Student: I want to learn what makes a nanobody better against aspartate 1-decarboxylase, a bacterial enzyme. Here are the two chains.
Target sequence: MKTYLSAKIHRAHVTESDLNYIGSLTIDCALMELAGIEPYEKVLVSNFTNGARFETYAIAGPRGSGCISLNGGSARQGLVGDIITIFTFATLDHWEPPTVVFVDENNRATDVLRDEGYGKQLPISEETE
Starting nanobody: QVQLAETGGGLVQPGGARTLSCAASESILKFARVGWYRQAPGKPRELVAEILRRGATLYGDSLKGRFTISRDNAANTVNLQMNNLAPEDTALYYCNAVVLINGKSKDYWGQGTQVTVSS

Predicted structure:
Amino acid sequence: MKTYLSAKIHRAHVTESDLNYIGSLTIDCALMELAGIEPYEKVLVSNFTNGARFETYAIAGPRGSGCISLNGGSARQGLVGDIITIFTFATLDHWEPPTVVFVDENNRATDVLRDEGYGKQLPISEETE
Amino acid sequence: QVQLAETGGGLVQPGGARTLSCAASESILKFARVGWYRQAPGKPRELVAEILRRGATLYGDSLKGRFTISRDNAANTVNLQMNNLAPEDTALYYCNAVVLINGKSKDYWGQGTQVTVSS
Repeated sequence: MKTYLSAKIHRAHVTESDLNYIGSLTIDCALMELAGIEPYEKVLVSNFTNGARFETYAIAGPRGSGCISLNGGSARQGLVGDIITIFTFATLDHWEPPTVVFVDENNRATDVLRDEGYGKQLPISEETE
Repeated sequence: QVQLAETGGGLVQPGGARTLSCAASESILKFARVGWYRQAPGKPRELVAEILRRGATLYGDSLKGRFTISRDNAANTVNLQMNNLAPEDTALYYCNAVVLINGKSKDYWGQGTQVTVSS
């Protein structure tokens, strides 16, 4: 058995940072559904803007809101407007392709991929290419 | 300018079915995130269903199973099949298309088509 990337929400924008809340990461539940991320699932967060990397757990935010909130200790890891990528991992006997969710500037989903694109090119835009 | 047009609305009896269709004046729907929204008088607009550029779908709460969104690239349409309609489904139904142009989203909205389920 090995641990593989299971899901990814790619380059979402932090919408709230709440030091005084219980430590977690709030994610629009529509994005969680597309990514297959469950409430209380462990997530790794990579902050593209400041280079931080940290672990926490996911909680569901309002559907379609685009909400991404750094709660509690996570609030020390970034600011509103920062660009983050959210990862989950699974321990599997055999590799399976991950689910990768892409979002627009409002954290609304634009694409979901489940193909052999791991480690190669990831799409940024398809309308011109 | 891109124009979206909704068709397929009208009066339907409870338990009935309807298919709404969204067409664009240009061939953009195959590149777009397309959503159906609805608004009843005095209520906020709500998501009914979305289909992403590569076919993943999202539905509004409790609508999955009754409503099905699909893309017909040959017809350049996005369709909403609505089954087992009830009076609470009475609303103005809007098509929304969002296209990414150079990494920025651009929204288009139709004028809406009325679906009325008799009580």
Which part of the target does the nanobody face?

Tutor: A strand running from T110 to L113, the loop residues D104 to A109 beside it, an acidic loop from S125 to E129, and a small greasy patch around A30 and L34. All the structures and outcomes here come from computation; none has been measured. Numbering simply counts along each chain.

In the starting design's model, CDR1 residue R33 forms a salt bridge with target D104, and CDR2 residue E50 forms one with target R108. L52, also in CDR2, lies against A109, T110 and D111, while its neighbours R53 and R54 pair with D111 and E126. L58 covers A30 and L34. CDR3 adds lighter contacts through L100, N102 and S105. This is our first baseline.

Student: Take L52I/R53N/L58M, three CDR2 mutations at once. What happens?

Tutor: That variant is predicted to bind far worse, so the baseline stays. Before the change, L52 and L58 supply greasy contacts and R53 a salt bridge with target D111. Afterwards the model finds no reliable placement, so there are no new contacts to read. N53 has no charge to offer D111, which may hurt, but the three mutations can't be separated here.

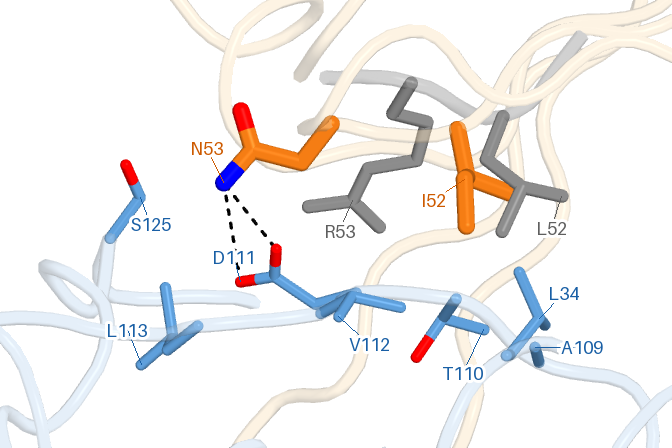
L52I and R53N near target residues L34, A109, T110, D111, V112, L113 and S125, with the old side chains gray, the new ones orange and the target blue. These views use one predicted model apiece and draw its polar contacts as dashes; the text follows the consensus of the predictions, so the two can differ.

Student: What about L52F alone, which keeps that CDR2 position greasy but makes it larger and aromatic?

Tutor: It is predicted to bind worse, and the baseline is unchanged. L52 sits against target A109, T110 and D111; with F52 the binder's placement becomes uncertain, so its contacts can't be trusted. Phenylalanine's extra bulk may be poorly tolerated here.

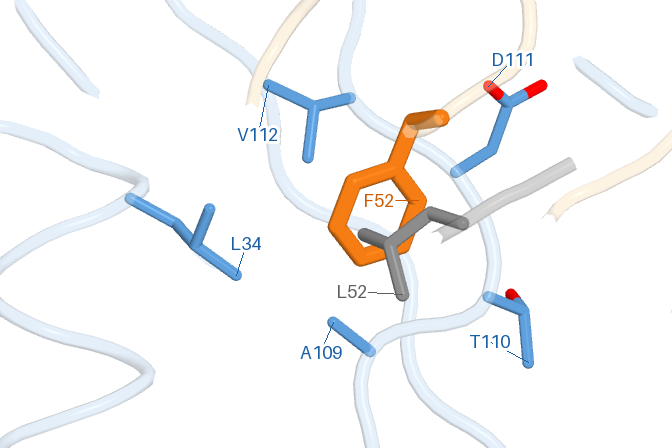
L52F near target residues L34, A109, T110, D111 and V112.

Student: Now R53F/V98T/S105T, one mutation in CDR2 and two in CDR3.

Tutor: This variant is predicted to bind better, and it becomes the new baseline. R53 gives up its salt bridge with target D111 and its contact with E126; F53 rests on T110 instead and shares a backbone-to-backbone hydrogen bond with it. Position 98 has no steady contact before or after. S105 has one hydrogen bond to target E105, whereas T105 keeps that, adds another from its backbone, and lies against D104 and E105. Threonine keeps serine's hydroxyl and adds a methyl group, which may help it fill that spot, but the gain belongs to the trio until something separates them.

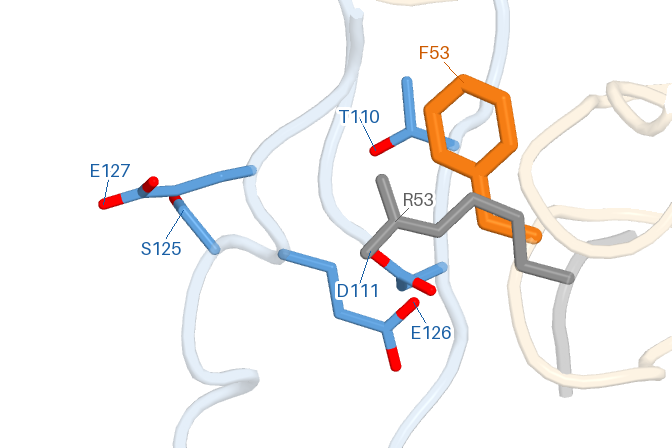
R53F near target residues T110, D111, S125, E126 and E127.

Student: Then test one piece: F53R, which restores the original arginine while keeping T98 and T105.

Tutor: It is predicted to bind about equally well, so the baseline keeps F53. R53 regains the salt bridge with target D111 and retains the backbone hydrogen bond with T110, while Y59 elsewhere in CDR2 loses its backbone hydrogen bond to R63. Charge and aromatic surface seem interchangeable here. That suggests the previous gain owes more to T98 and T105, together or singly, than to F53.

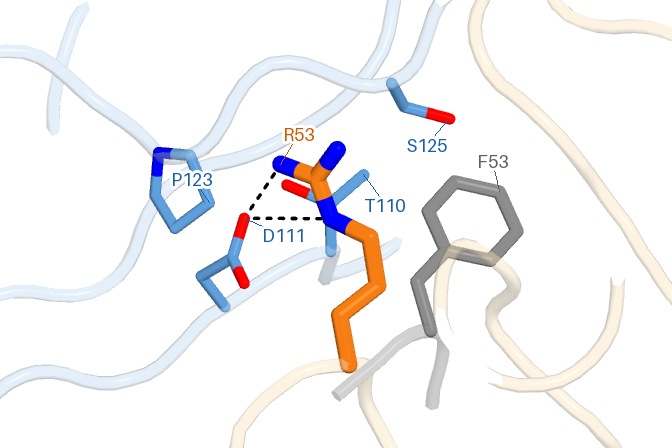
F53R near target residues T110, D111, P123 and S125.

Student: And T105H in CDR3? Histidine can still form hydrogen bonds.

Tutor: It is predicted to bind worse, and T105 stays. H105 still touches target D104 and hydrogen-bonds to E105, but it loses the backbone hydrogen bond to E105 and the packing against it. New contacts appear elsewhere, with F53 and L100 both reaching S125, yet they don't rescue the prediction. The bulkier ring may suit this spot less well than compact threonine.

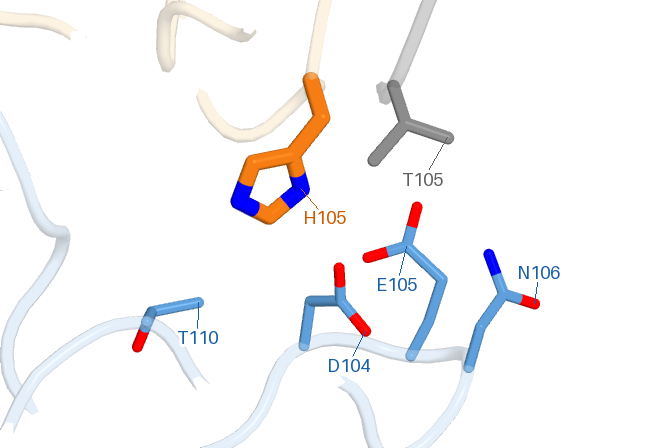
T105H near target residues D104, E105, N106 and T110.

Student: How does L52I do by itself?

Tutor: It is predicted to bind far worse, and the baseline holds. L52's contacts with target A109, T110 and D111 give way to a model with no dependable placement. Isoleucine is as greasy as leucine and the same size, so neither property explains the drop. The branching of the side chain may matter, but the contacts can't show it.

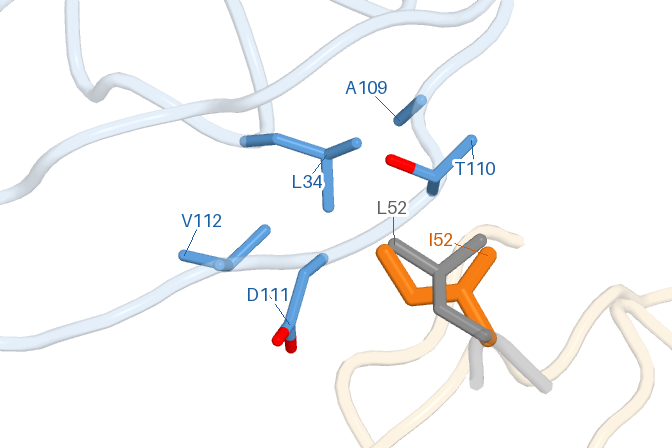
L52I near target residues L34, A109, T110, D111 and V112.

Student: R33 in CDR1 lies close to the target's own R108. Would R33I relieve that clash of like charges?

Tutor: R33I is predicted to bind far worse, so R33 remains. The arginine does sit near target R108, but it also forms a salt bridge with D104 and a hydrogen bond to the backbone of A109. Isoleucine can make neither, and the model loses its reliable placement. Losing the partner for D104 probably costs more than easing the repulsion saves.

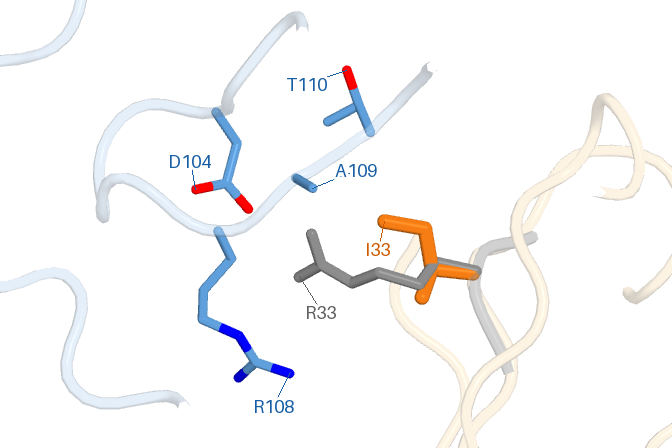
R33I, laid onto the earlier design's pose, near target residues D104, R108, A109 and T110.

Student: Next, R33F/L52I/F53R, spanning CDR1 and CDR2.

Tutor: That combination is predicted to bind far worse, and the baseline stands. It removes R33's charged contact with target D104 and changes L52, which lines the strand at T110 and D111. No trustworthy placement remains, so we can't see whether R53 finds D111. L52I is already this damaging alone, and F53R alone is neutral on this baseline; the share due to R33F can't be read.

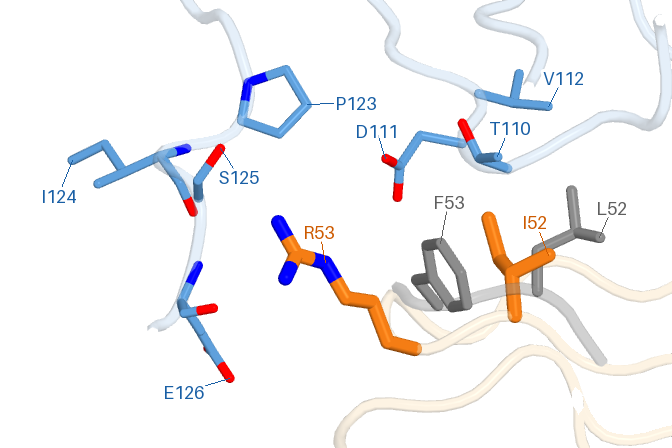
F53R and L52I, laid onto the earlier design's pose, near target residues T110, D111, V112, P123, I124, S125 and E126.

Student: Try E50G/L100V/T105I, with one mutation in CDR2 and two in CDR3.

Tutor: It is predicted to bind far worse, and all three original residues stay. E50 holds a salt bridge with target R108, T105 holds hydrogen bonds to E105, and L100 has no steady contact in this baseline. In the variant, no placement is reliable. Glycine has no side chain to pair with R108, and isoleucine has no hydroxyl, so either loss could contribute, but this variant can't apportion the blame.

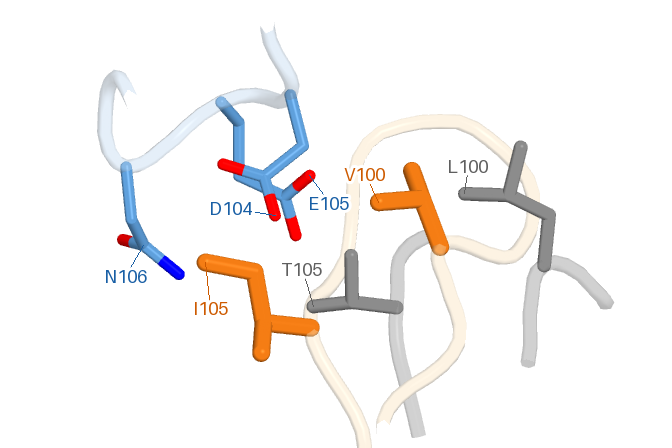
T105I and L100V, laid onto the earlier design's pose, near target residues D104, E105 and N106.

Student: What does Y59L do, at the end of CDR2?

Tutor: It is predicted to bind worse, so Y59 stays. Position 59 reaches target R63 through its backbone, and that hydrogen bond survives the mutation. The recorded loss is elsewhere: framework residue Y37 no longer hydrogen-bonds to R108. The contacts don't show why changing residue 59 would cause that.

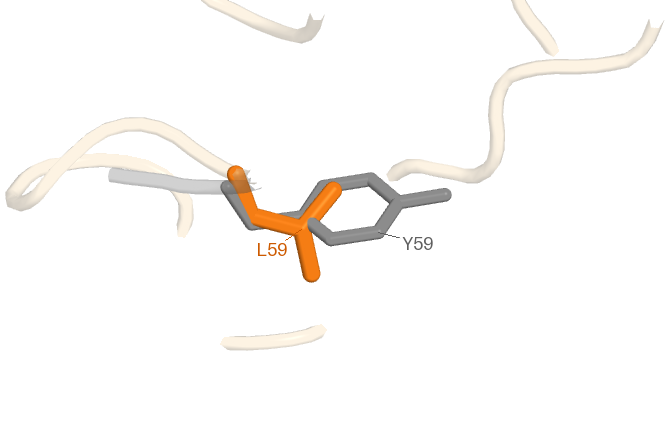
Y59L, where no target residue lies close enough to be drawn.

Student: Now E50W, swapping the CDR2 glutamate for a large aromatic.

Tutor: It is predicted to bind far worse, and E50 is kept. E50's salt bridge with target R108 disappears. W50 lies against T110 and D111 instead, but the whole binder shifts, and Y37 loses its hydrogen bond to R108. An uncharged ring can't replace the glutamate's negative charge opposite an arginine, which likely accounts for part of the drop.

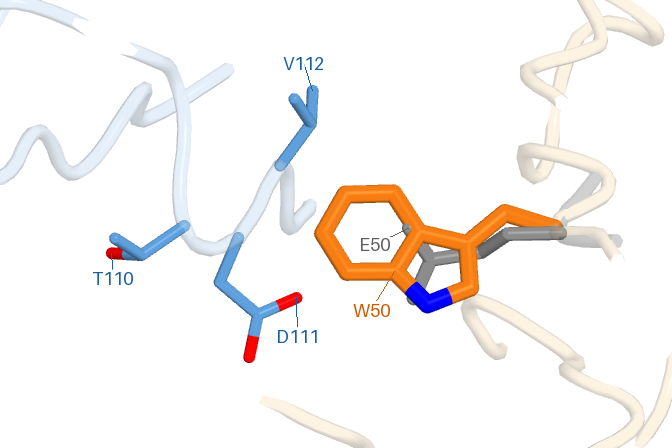
E50W, with the old binder laid onto the new pose, near target residues T110, D111 and V112.

Student: The loop at S125 to E129 is acidic. Does I101R in CDR3 exploit that?

Tutor: It is predicted to bind about as well as the baseline, which therefore stays. I101 only grazes target E129, and R101 only grazes E126. The positive charge faces an acidic stretch, yet no salt bridge forms in the model, which fits the flat result.

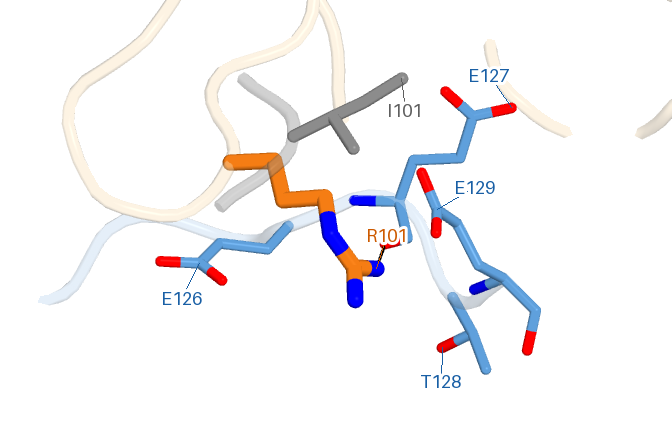
I101R near target residues E126, E127, T128 and E129.

Student: And V99R, two positions earlier in the same loop?

Tutor: V99R is predicted to bind better and becomes the new baseline. V99 has no steady contact with the target, whereas R99 forms a salt bridge with E127. Neighbouring I101 also settles against E129. As a single mutation, it earns the credit itself, and the new pairing of opposite charges is the likely reason.

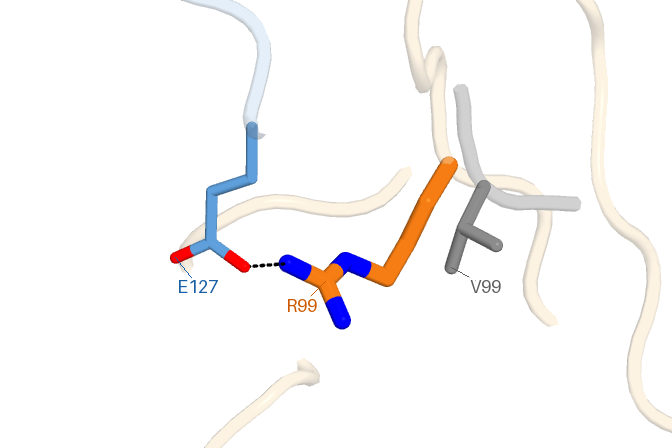
V99R near target residue E127.

Student: With R99 in place, how does L52F fare?

Tutor: It is predicted to bind far worse, and L52 stays. On this baseline L52 touches target L34, A109 and T110; with F52 there is no placement to rely on. Phenylalanine is greasy too, so the problem may be its size or shape.

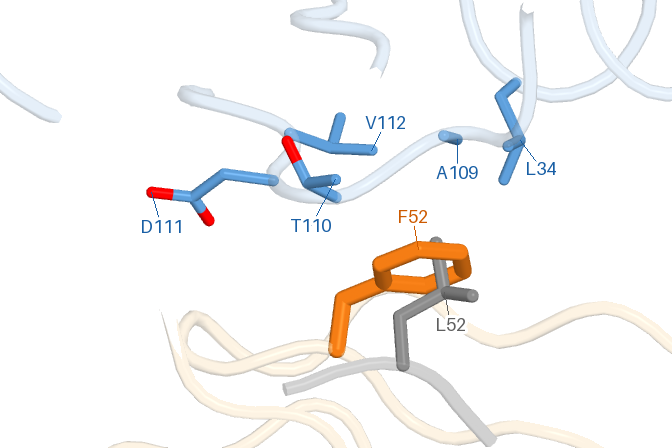
L52F near target residues L34, A109, T110, D111 and V112.

Student: Next is R54Y/Y59D/R99H, two mutations in CDR2 and one in CDR3.

Tutor: This variant is predicted to bind far worse, so none of the three is adopted. R54 has a salt bridge with target D111 and lies against L113, Y59 has its backbone hydrogen bond to R63, and R99 pairs with E127. The variant has no dependable placement. Tyrosine lacks the charge to pair with D111, and histidine is a weaker positive partner than arginine, but the mutations can't be ranked against each other.

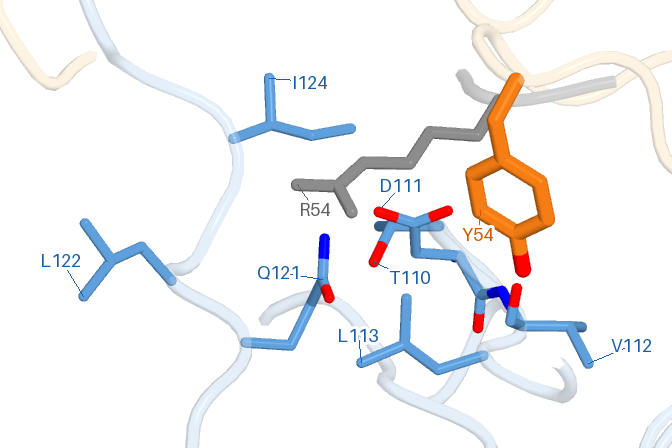
R54Y, laid onto the earlier design's pose, near target residues T110, D111, V112, L113, Q121, L122 and I124.

Student: What about F53R on this baseline?

Tutor: Here it is predicted to bind better, and R53 is carried forward. F53 rests on target T110; R53 keeps the backbone hydrogen bond there, forms a salt bridge with D111, and adds a hydrogen bond to the backbone of S125. R33 also gains one to the backbone of R108, while L52 loses touch with L34. The same mutation was neutral before R99 was present, so its value seems to depend on its surroundings. The S125 contact, absent in that earlier test, may be part of the difference.

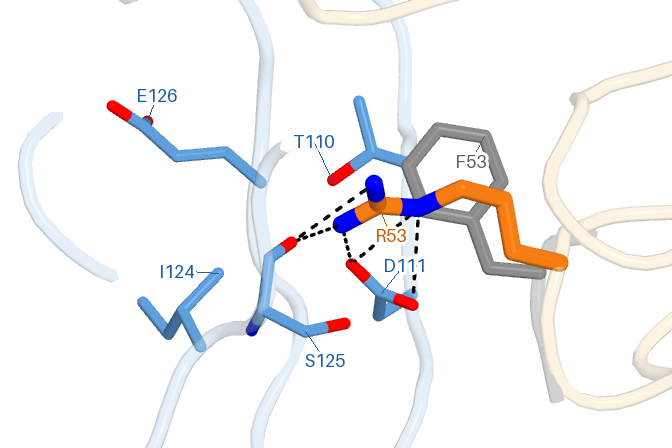
F53R near target residues T110, D111, I124, S125 and E126.

Student: Finally, F31Y/L100N/G103A, one mutation in CDR1 and two in CDR3.

Tutor: It is predicted to bind far worse, and the baseline stays. Curiously, most local contacts survive or grow: Y31 lies against target E127, N100 adds contact with E126 and keeps its backbone hydrogen bond with E127, and A103 keeps its own to E126. The one recorded loss is R53's backbone hydrogen bond with T110. That hardly explains so large a drop, and the three mutations aren't separated.

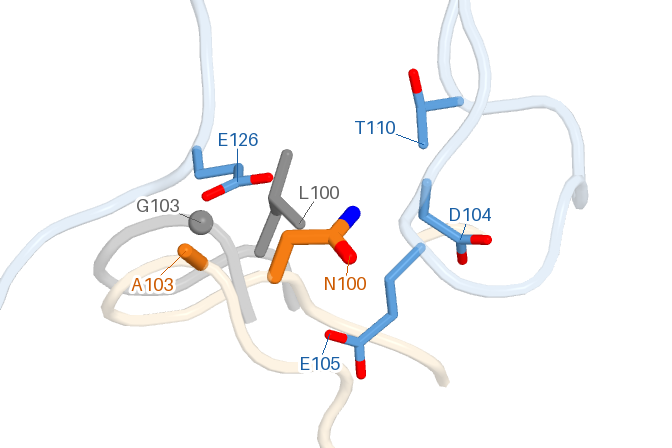
L100N and G103A near target residues D104, E105, T110 and E126.

Student: So which design comes out on top?

Tutor: The baseline with R53 restored. It differs from the start by V98T, V99R and S105T, and is predicted to bind far better than the starting design.
Final nanobody: QVQLAETGGGLVQPGGARTLSCAASESILKFARVGWYRQAPGKPRELVAEILRRGATLYGDSLKGRFTISRDNAANTVNLQMNNLAPEDTALYYCNATRLINGKTKDYWGQGTQVTVSS

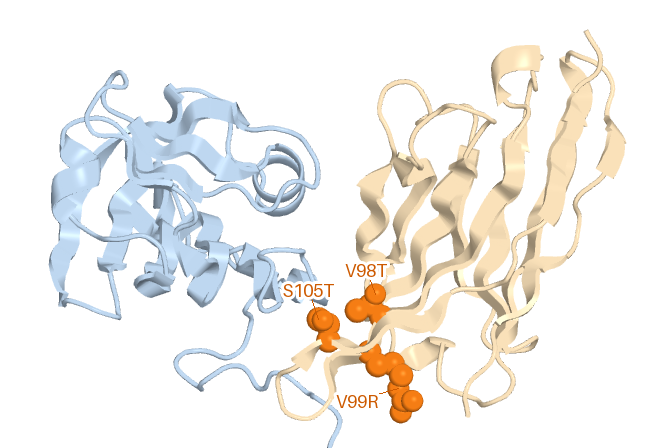
The whole final complex, with the target pale blue, the binder pale orange, and the side chains that differ from the start as orange spheres.

Student: What does this target want from a binder, then?

Tutor: The predictions favor matching its charges and leaving the snug central contact alone. Keep a positive arginine at 33 for target D104 and a negative glutamate at 50 for R108; R33I and E50W each fail badly alone. Keep leucine at 52 against the strand, since both isoleucine and phenylalanine are predicted to hurt, so being greasy isn't enough.

At 99, arginine facing E127 is a clear predicted gain. At 53, arginine is preferred once R99 is there, though phenylalanine does equally well without it. At 105, small, hydroxyl-bearing threonine beats histidine; its advantage over serine is likely but was only seen alongside other mutations.

Avoid assuming that any positive charge near the acidic loop helps: R101 changes nothing. Y59 is also best left alone, though the contacts don't say why. Treat 31, 54, 58, 100 and 103 cautiously, because they changed only in groups that fared badly, and no single mutation there can be blamed.